The target is a Rab-GAP TBC domain-containing protein from Guillardia theta, and the sequence used here may be just one domain of it. Its binding site is a largely helical surface where aromatic and aliphatic side chains lie among charged ones.

Target sequence: MVRMLLHMPEDKLNLRVAQFVMLFKTIYPEINVALEEEEVEVNEWAVSWLRYLLCRELAPDCLLRLWDTYFAAESPDDGILLHTYICLAILDNLQGTIIELSERSEMLSLLHHLPVMDMDQIITQAQSIRDEVYARNLL

The starting design is a helical minibinder of 67 residues: MEFEEEFESLKEEGDKDPKKAIEIQMYLYFLYRKRKLEKSGNFDDKQRKKLENIRKKLEYIAEELKQ

Modelled complex:
Amino acid sequence: MVRMLLHMPEDKLNLRVAQFVMLFKTIYPEINVALEEEEVEVNEWAVSWLRYLLCRELAPDCLLRLWDTYFAAESPDDGILLHTYICLAILDNLQGTIIELSERSEMLSLLHHLPVMDMDQIITQAQSIRDEVYARNLL
Amino acid sequence: MEFEEEFESLKEEGDKDPKKAIEIQMYLYFLYRKRKLEKSGNFDDKQRKKLENIRKKLEYIAEELKQ
Repeated sequence: MVRMLLHMPEDKLNLRVAQFVMLFKTIYPEINVALEEEEVEVNEWAVSWLRYLLCRELAPDCLLRLWDTYFAAESPDDGILLHTYICLAILDNLQGTIIELSERSEMLSLLHHLPVMDMDQIITQAQSIRDEVYARNLL
Repeated sequence: MEFEEEFESLKEEGDKDPKKAIEIQMYLYFLYRKRKLEKSGNFDDKQRKKLENIRKKLEYIAEELKQ
């Protein structure tokens, strides 16, 4: 499992990025419009969030809490499958801030330096988003 | 402990190389879990198996970091 996370094949990563982008644009179109207006491309931030499990973006205590969820399960696939929905929940919590930003550099700074947030709430929201995606057959 | 200087050096290296950053953070994470389990004071066979699995993960990641 650790080997797979450290050495994820490019085609598997590309699939996860495509799934995230489709869900992101469907569920949070106002965020997508705001980023597009400032020419912030998804590949400038989302690939890092997905490839490196937010280890470059989250505050240290937030990262520890998130990774406890990922690695505490006996089936690590269950924890990692939640990661797409964790990223969506983070966007939901940043939505008001992103829409109010007026410059590309401010948006990228926010997306690369995530604020401290309640990770228990983020994890709960991610599970809710996952359940909604399954219920609506969006994948 | 004296290993704090080594961890600061690894973190600086990780800031320069995203692949190493995730390797370093996973190493630090499993070290954190190991210490947390050791402090629990529970030494039954289930705990020992958990600690052995963490030790194997730490060995694997350490090997990857050395390149």

All structures and binding outcomes described here are computed predictions, and none has been measured.

At the start, the binder's helix 2 does most of the touching. Its P18 and I22 lie against the target's Y52, its Q25, M26 and Y29 gather around the target's W67, and its Y29, F30 and R33 reach the target's F71. Helix 3 meets the target's N-terminal residues V2, R3 and H7. Each variant is built on the running best and compared with it, and mutations always refer to the binder.

The first mutation, Y60A, seems in the prediction to hurt binding badly. In the starting design, Y60 on helix 3 rests against the target's V2 and R3. Alanine keeps only a methyl group in place of that broad ring, and the variant cannot be placed reliably on the target. The ring probably helps hold the starting arrangement together, and Y60 stays.

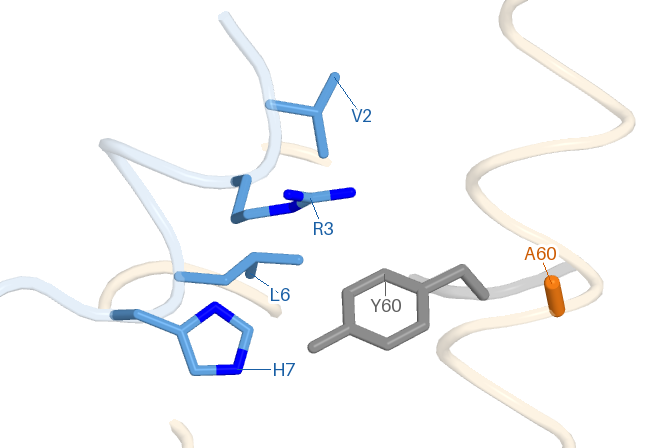
Y60A beside the target's V2, R3, L6 and H7, with the old side chain in gray, the new one in orange and target residues in blue. Dashes in these pictures mark polar contacts in a single prediction; the text goes by what most predictions agree on, which may be fewer bonds.

E4L/K50R is predicted to improve binding. Position 4, on helix 1, has no lasting contact with the target as either glutamate or leucine. K50 on helix 3 has none either, but the arginine replacing it forms a salt bridge with E74 in a target loop. Arginine reaches a little farther than lysine, and its flat guanidinium group pairs well with a carboxylate.

The binder also shifts. Its R33 gains a salt bridge with the target's D68, its I54 settles on the target's F71, and helix 2 gives up contacts with the target's L5 and L6. The move also brings the binder's K19 near the target's R51, a like charge. The new salt bridges are a plausible source of the gain, although the two mutations cannot be credited separately. Both are carried forward in the new running best.

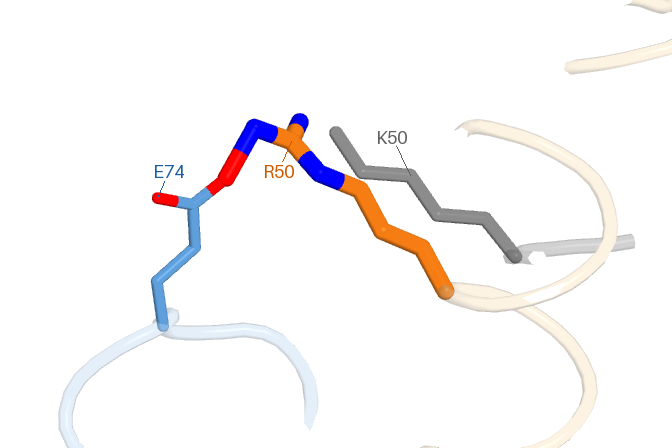
K50R with the target's E74.

Variant I22L/Y32V is modelled as a weaker binder than the running best. On helix 2, I22 touches the target's Y52, L53 and C55, whereas leucine, which branches farther from the backbone, trades C55 for W67. Position 32 still meets the target's L64, though with a much smaller side chain. Either change could loosen the fit, and neither is kept.

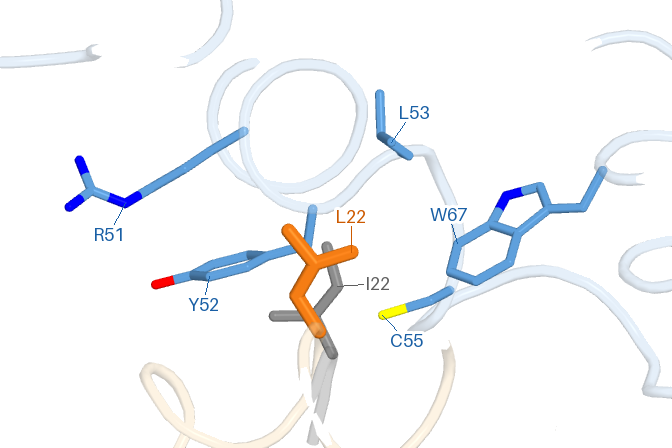
I22L among the target's R51, Y52, L53, C55 and W67.

The expectation for K57F is that it weakens binding. In the running best, K57 on helix 3 lies against the target's F71 and donates a hydrogen bond to the backbone of A73. Phenylalanine cannot make that bond, and it touches the target's V2 instead. The binder moves back toward the target's L5 and L6, and its R50 loses the salt bridge to E74. Added hydrophobic surface may simply encourage a less favorable placement, so K57 stays.

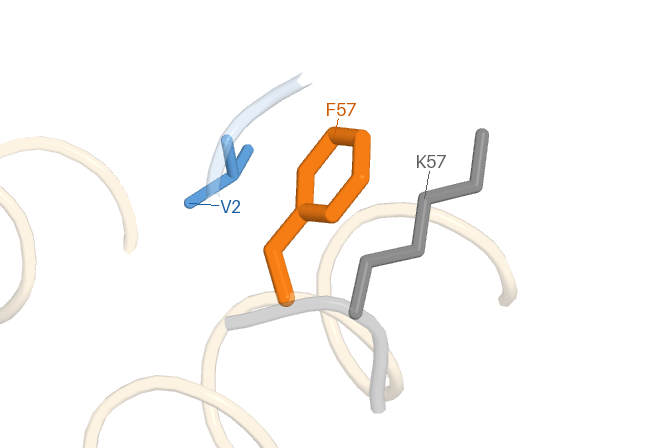
K57F with the target's V2, the old binder superimposed on the new pose.

L58R, within the binding region of helix 3, is predicted to disfavor binding. Leucine sits against the target's F71, while arginine finds no stable partner. The pose changes, and the salt bridges from the binder's R33 and R50 to the target's D68 and E74 disappear. A nonpolar contact here appears to help position charged pairs elsewhere, and the leucine is retained.

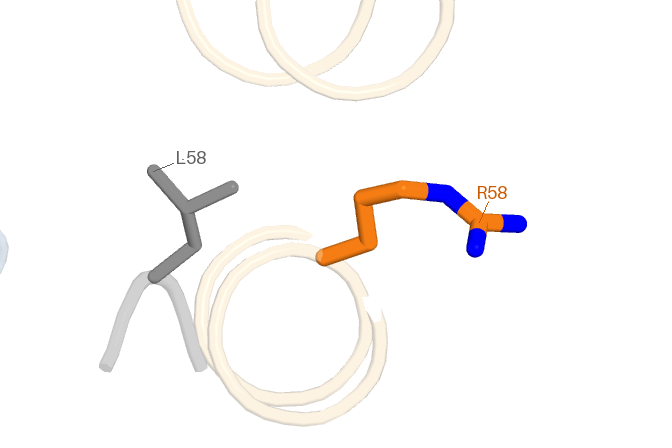
L58R, with the old binder superimposed on the new pose.

Y32V, now on its own, seems to hurt predicted binding. Both tyrosine and valine touch the target's L64, so the contacts alone do not explain the loss. Valine may cover less of that leucine, and its β-branched shape is less suited to a helix. This mutation could account for the earlier I22L/Y32V result, which leaves the effect of I22L unknown. Y32 is kept.

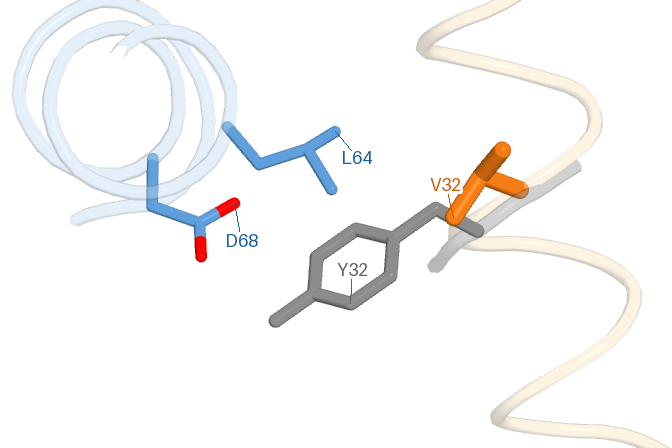
Y32V near the target's L64 and D68.

K57Y weakens computed binding. Like phenylalanine, tyrosine goes to the target's V2 and gives up the lysine's contacts with F71 and the A73 backbone. The binder shifts again, taking its I54 off the target's F71 and breaking the salt bridge from its R50 to E74. Since both aromatic residues behave this way, a ring at position 57 probably draws helix 3 toward the target's N-terminus. The running best is unchanged.

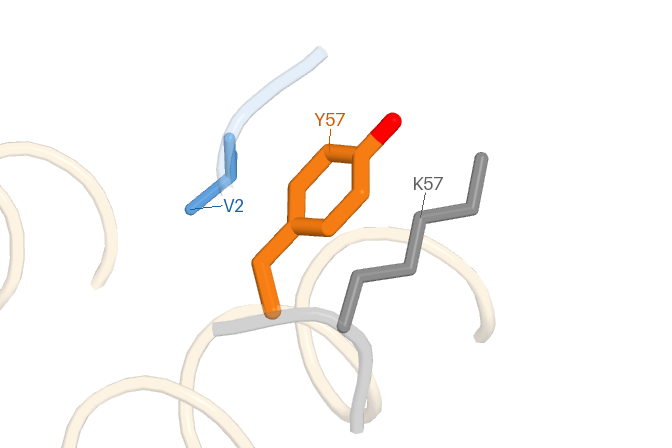
K57Y with the target's V2, the old binder overlaid on the new pose.

Variant K36S behaves in the prediction as a severely compromised binder. K36 on helix 2 only grazes the target's D68, and serine makes no lasting contact, a difference that seems too small for so large a loss. One possibility is that the positive charge matters near the acidic D68 even without a close pairing. Serine is also a poorer helix former than lysine. The mutation is dropped.

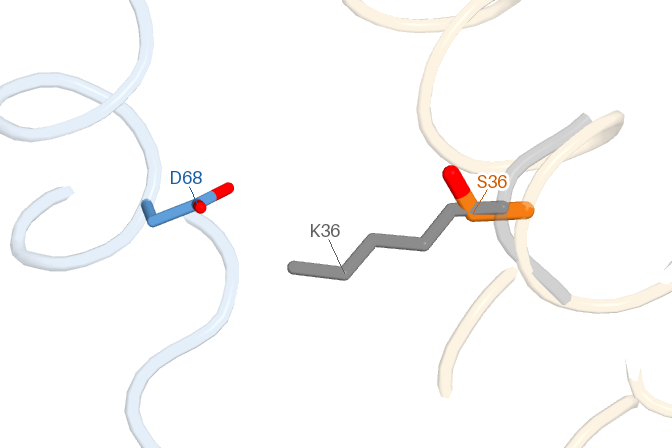
K36S near the target's D68.

Y29D is expected to weaken binding greatly. Y29 lies in the middle of helix 2's binding face, with its ring against the target's W67, D68 and F71, and it forms hydrogen bonds with D68 and the backbone of W67. With aspartate, no dependable bound arrangement emerges. Losing the ring while placing a negative charge beside D68 is a likely reason, and Y29 stays.

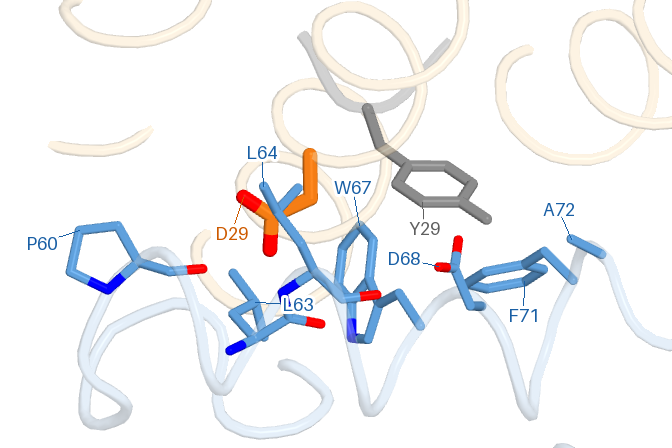
Y29D overlaid on the earlier design's pose, with target residues including L64, W67, D68 and F71.

On the binding face of helix 3, L58E strongly disfavors modelled binding. Glutamate, like arginine before it, loses the leucine's contact with the target's F71. The binder slides toward the target's V2, L5 and L6, and its R33 and R50 lose their salt bridges. Charges of both signs fare poorly, which points to the missing hydrophobic contact as the shared cause. Glutamate may do worse because this side of the site is already acidic. L58 remains.

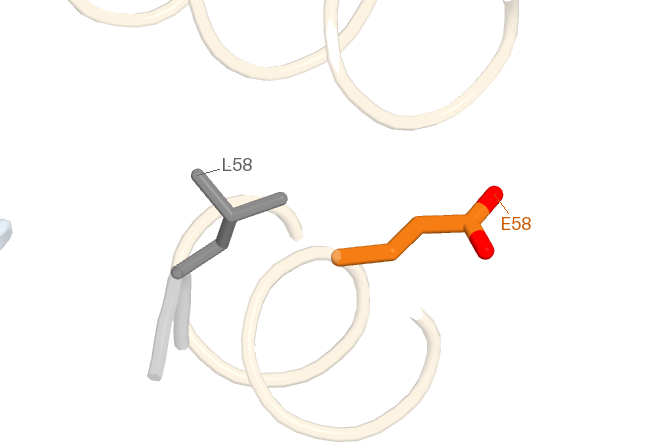
L58E, with the old binder overlaid on the new pose.

Y29F appears to do great harm to predicted binding. Phenylalanine retains the ring that lies against the target's W67, D68 and F71 and lacks only the hydroxyl, yet the variant has no well-defined position on the target. This suggests that the tyrosine's hydrogen bonding matters and that aromatic packing is not enough. The tyrosine is again retained.

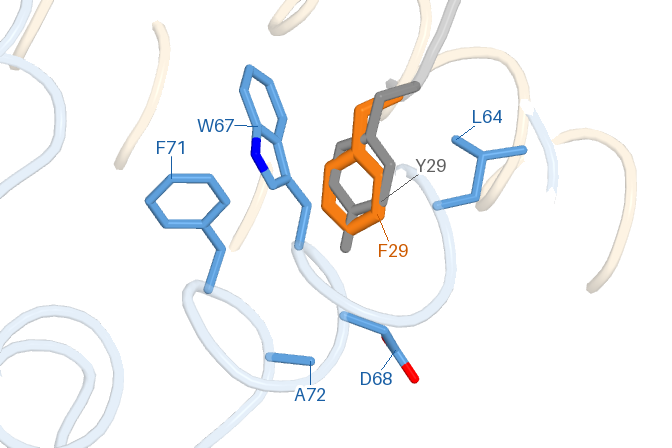
Y29F with the target's L64, W67, D68, F71 and A72.

L58F/I61L sharply weakens computed binding. In the running best, both helix 3 residues touch the target's F71, and I61 also reaches its I80. The replacements are still hydrophobic, but they yield no convincing complex. Shape probably matters here as well as nonpolar character, though the loss cannot be assigned to either mutation alone. Neither is carried forward.

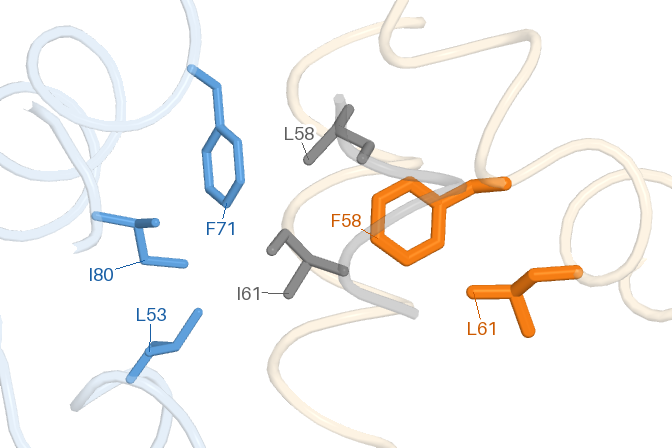
L58F/I61L overlaid on the earlier design's pose, with the target's L53, F71 and I80.

Variant K36H is modelled as a poorer binder. The lysine's glancing contact with the target's D68 is lost, and nothing steady replaces it. Histidine is shorter than lysine and mostly uncharged at neutral pH, so this result and that of serine both fit the idea that a long, positive side chain is useful here. K36 stays.

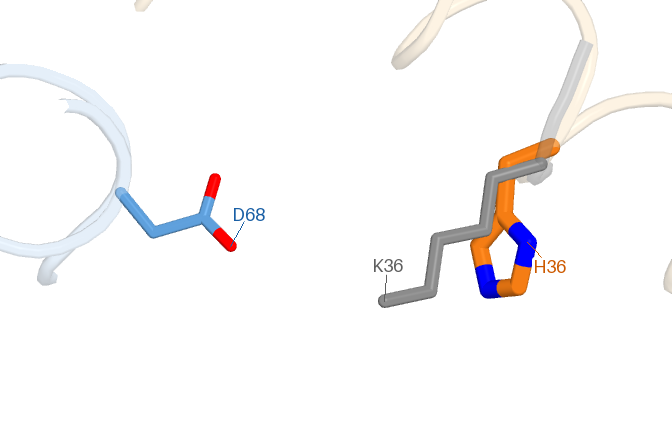
K36H near the target's D68.

The prediction for K16Y is that it strengthens binding. Position 16, at the end of helix 1, makes no persistent contact with the target before or after the change. Elsewhere, the binder's K57 loses its hydrogen bond to the backbone of the target's A73. These contacts do not explain the gain, which may be an indirect effect on the binder's own structure. K16Y joins E4L/K50R in the running best.

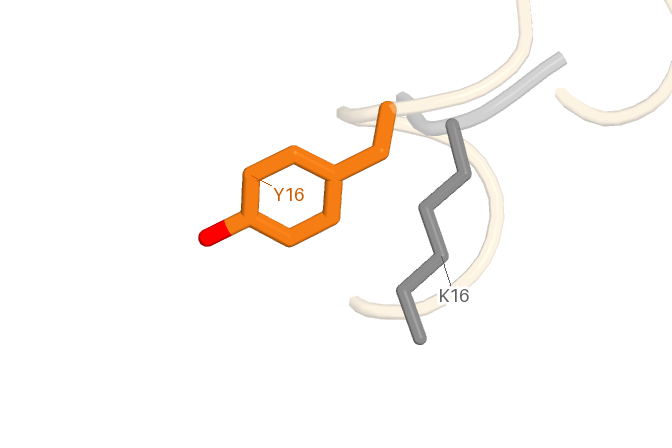
K16Y on the binder.

M26L, within the binding region of helix 2, is predicted to disfavor binding heavily. M26 lies against the target's W67, and with leucine the binder finds no reliable placement. Methionine is unbranched and flexible, and its sulfur interacts well with aromatic rings. Leucine has a similar volume, but its forked end may not fit against the tryptophan. M26 is kept.

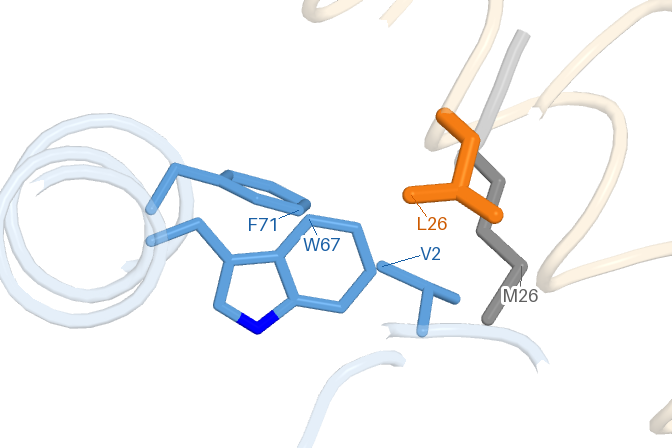
M26L with the target's V2, W67 and F71.

Y29S seems to hurt modelled binding severely. Serine offers a hydroxyl, but on a side chain probably too short to reproduce the tyrosine's hydrogen bonds to the target's W67 and D68 or its packing against F71. Once more there is no trustworthy pose. Taken together, the aspartate, phenylalanine and serine variants suggest that position 29 needs both the ring and the hydroxyl at its tip, so Y29 stays.

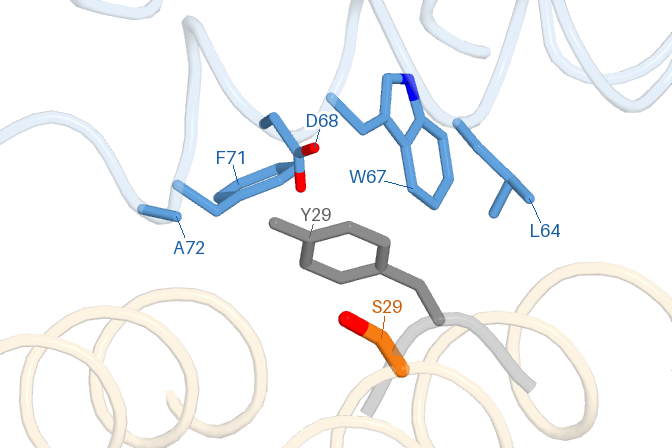
Y29S overlaid on the earlier design's pose, with the target's L64, W67, D68, F71 and A72.

Q25A improves predicted binding. Q25 on helix 2 touches the target's C55, L63 and W67, and alanine keeps C55 and W67. Helix 1 gains contacts: its F7 now meets the target's L63, and its G14 makes a backbone hydrogen bond to the target's R56. The binder's I22, meanwhile, loses a contact with W67. Removing a polar amide from a nonpolar patch may let the two proteins sit closer, and alanine also favors a helix. Q25A is carried forward.

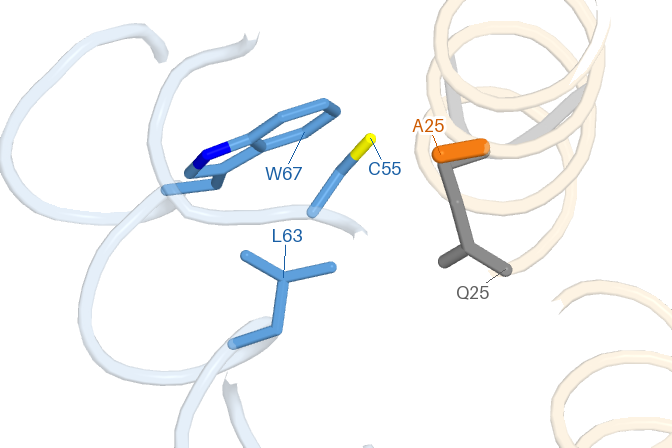
Q25A with the target's C55, L63 and W67.

Variant A21L behaves as a weaker binder in the prediction. A21 on helix 2 only brushes the target's C55 and R56, and leucine keeps just the light touch on R56. Although the binder's K11 now reaches R56, its G14 loses the hydrogen bond to that residue, and its F7 and A25 part from the target's P60 and C55, respectively. The larger side chain probably acts as a wedge, and A21 is retained.

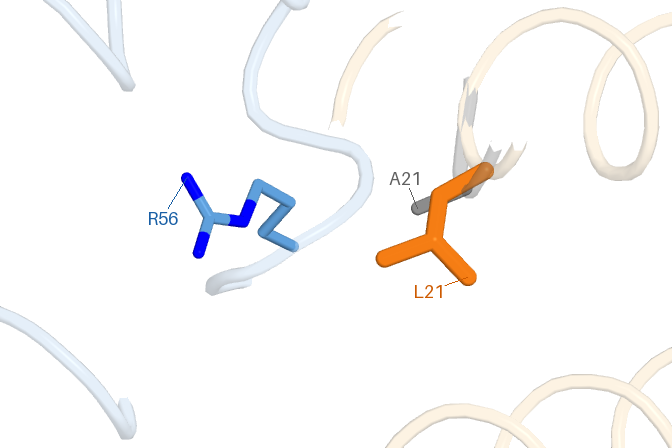
A21L beside the target's R56.

A21L/I54A is expected to weaken binding greatly. Besides enlarging position 21, it trims I54 on helix 3, which rests on the target's F71 and A72, and no credible complex results. The loss is larger than for A21L alone, suggesting that the isoleucine's packing matters, at least when leucine occupies position 21. Neither mutation is kept.

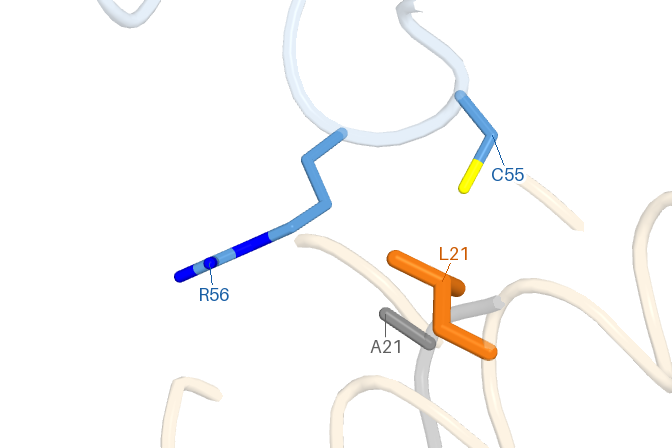
A21L with the target's C55 and R56.

The best design overall is E4L/K16Y/Q25A/K50R. It is predicted to bind far better than the starting design, and its interface is modelled with confidence.

Final sequence: MEFLEEFESLKEEGDYDPKKAIEIAMYLYFLYRKRKLEKSGNFDDKQRKRLENIRKKLEYIAEELKQ

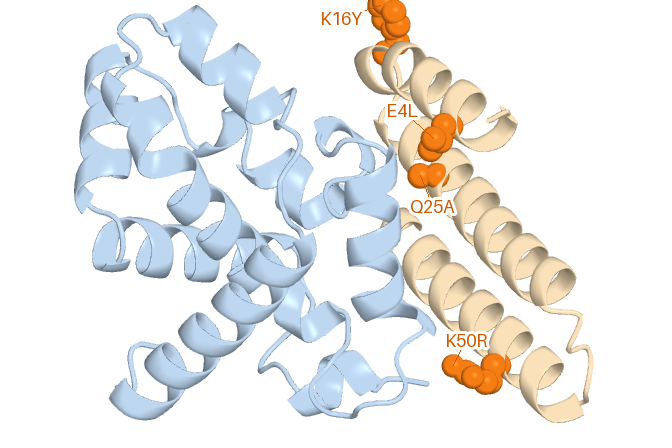
The whole final complex, with the target in pale blue, the binder in pale orange and the side chains that differ from the start as orange spheres.

The predictions favor a binder built around the target's W67 and F71. On helix 2, they favor tyrosine at position 29 for both packing and hydrogen bonding, flexible methionine at 26 against W67, and tyrosine over valine at 32 against L64. Alanines at 21 and 25 appear to leave room for helix 1 to reach the target's R56, P60 and L63. On helix 3, the aliphatic I54, L58 and I61 surround the target's F71, with lysine preferred at 57.

Around this core, the predictions favor long, positive binder side chains facing the target's acids: R33 and K36 near D68, and R50 at E74, although R50 is only ever introduced together with L4. Tyrosine at 16 is also favored, for no reason visible in the contacts. The changes to avoid are a charge at 58, an aromatic ring at 57, added bulk at 21 and loss of the lysine at 36. Even conservative swaps in the core, such as Y29F and M26L, carry a large predicted cost.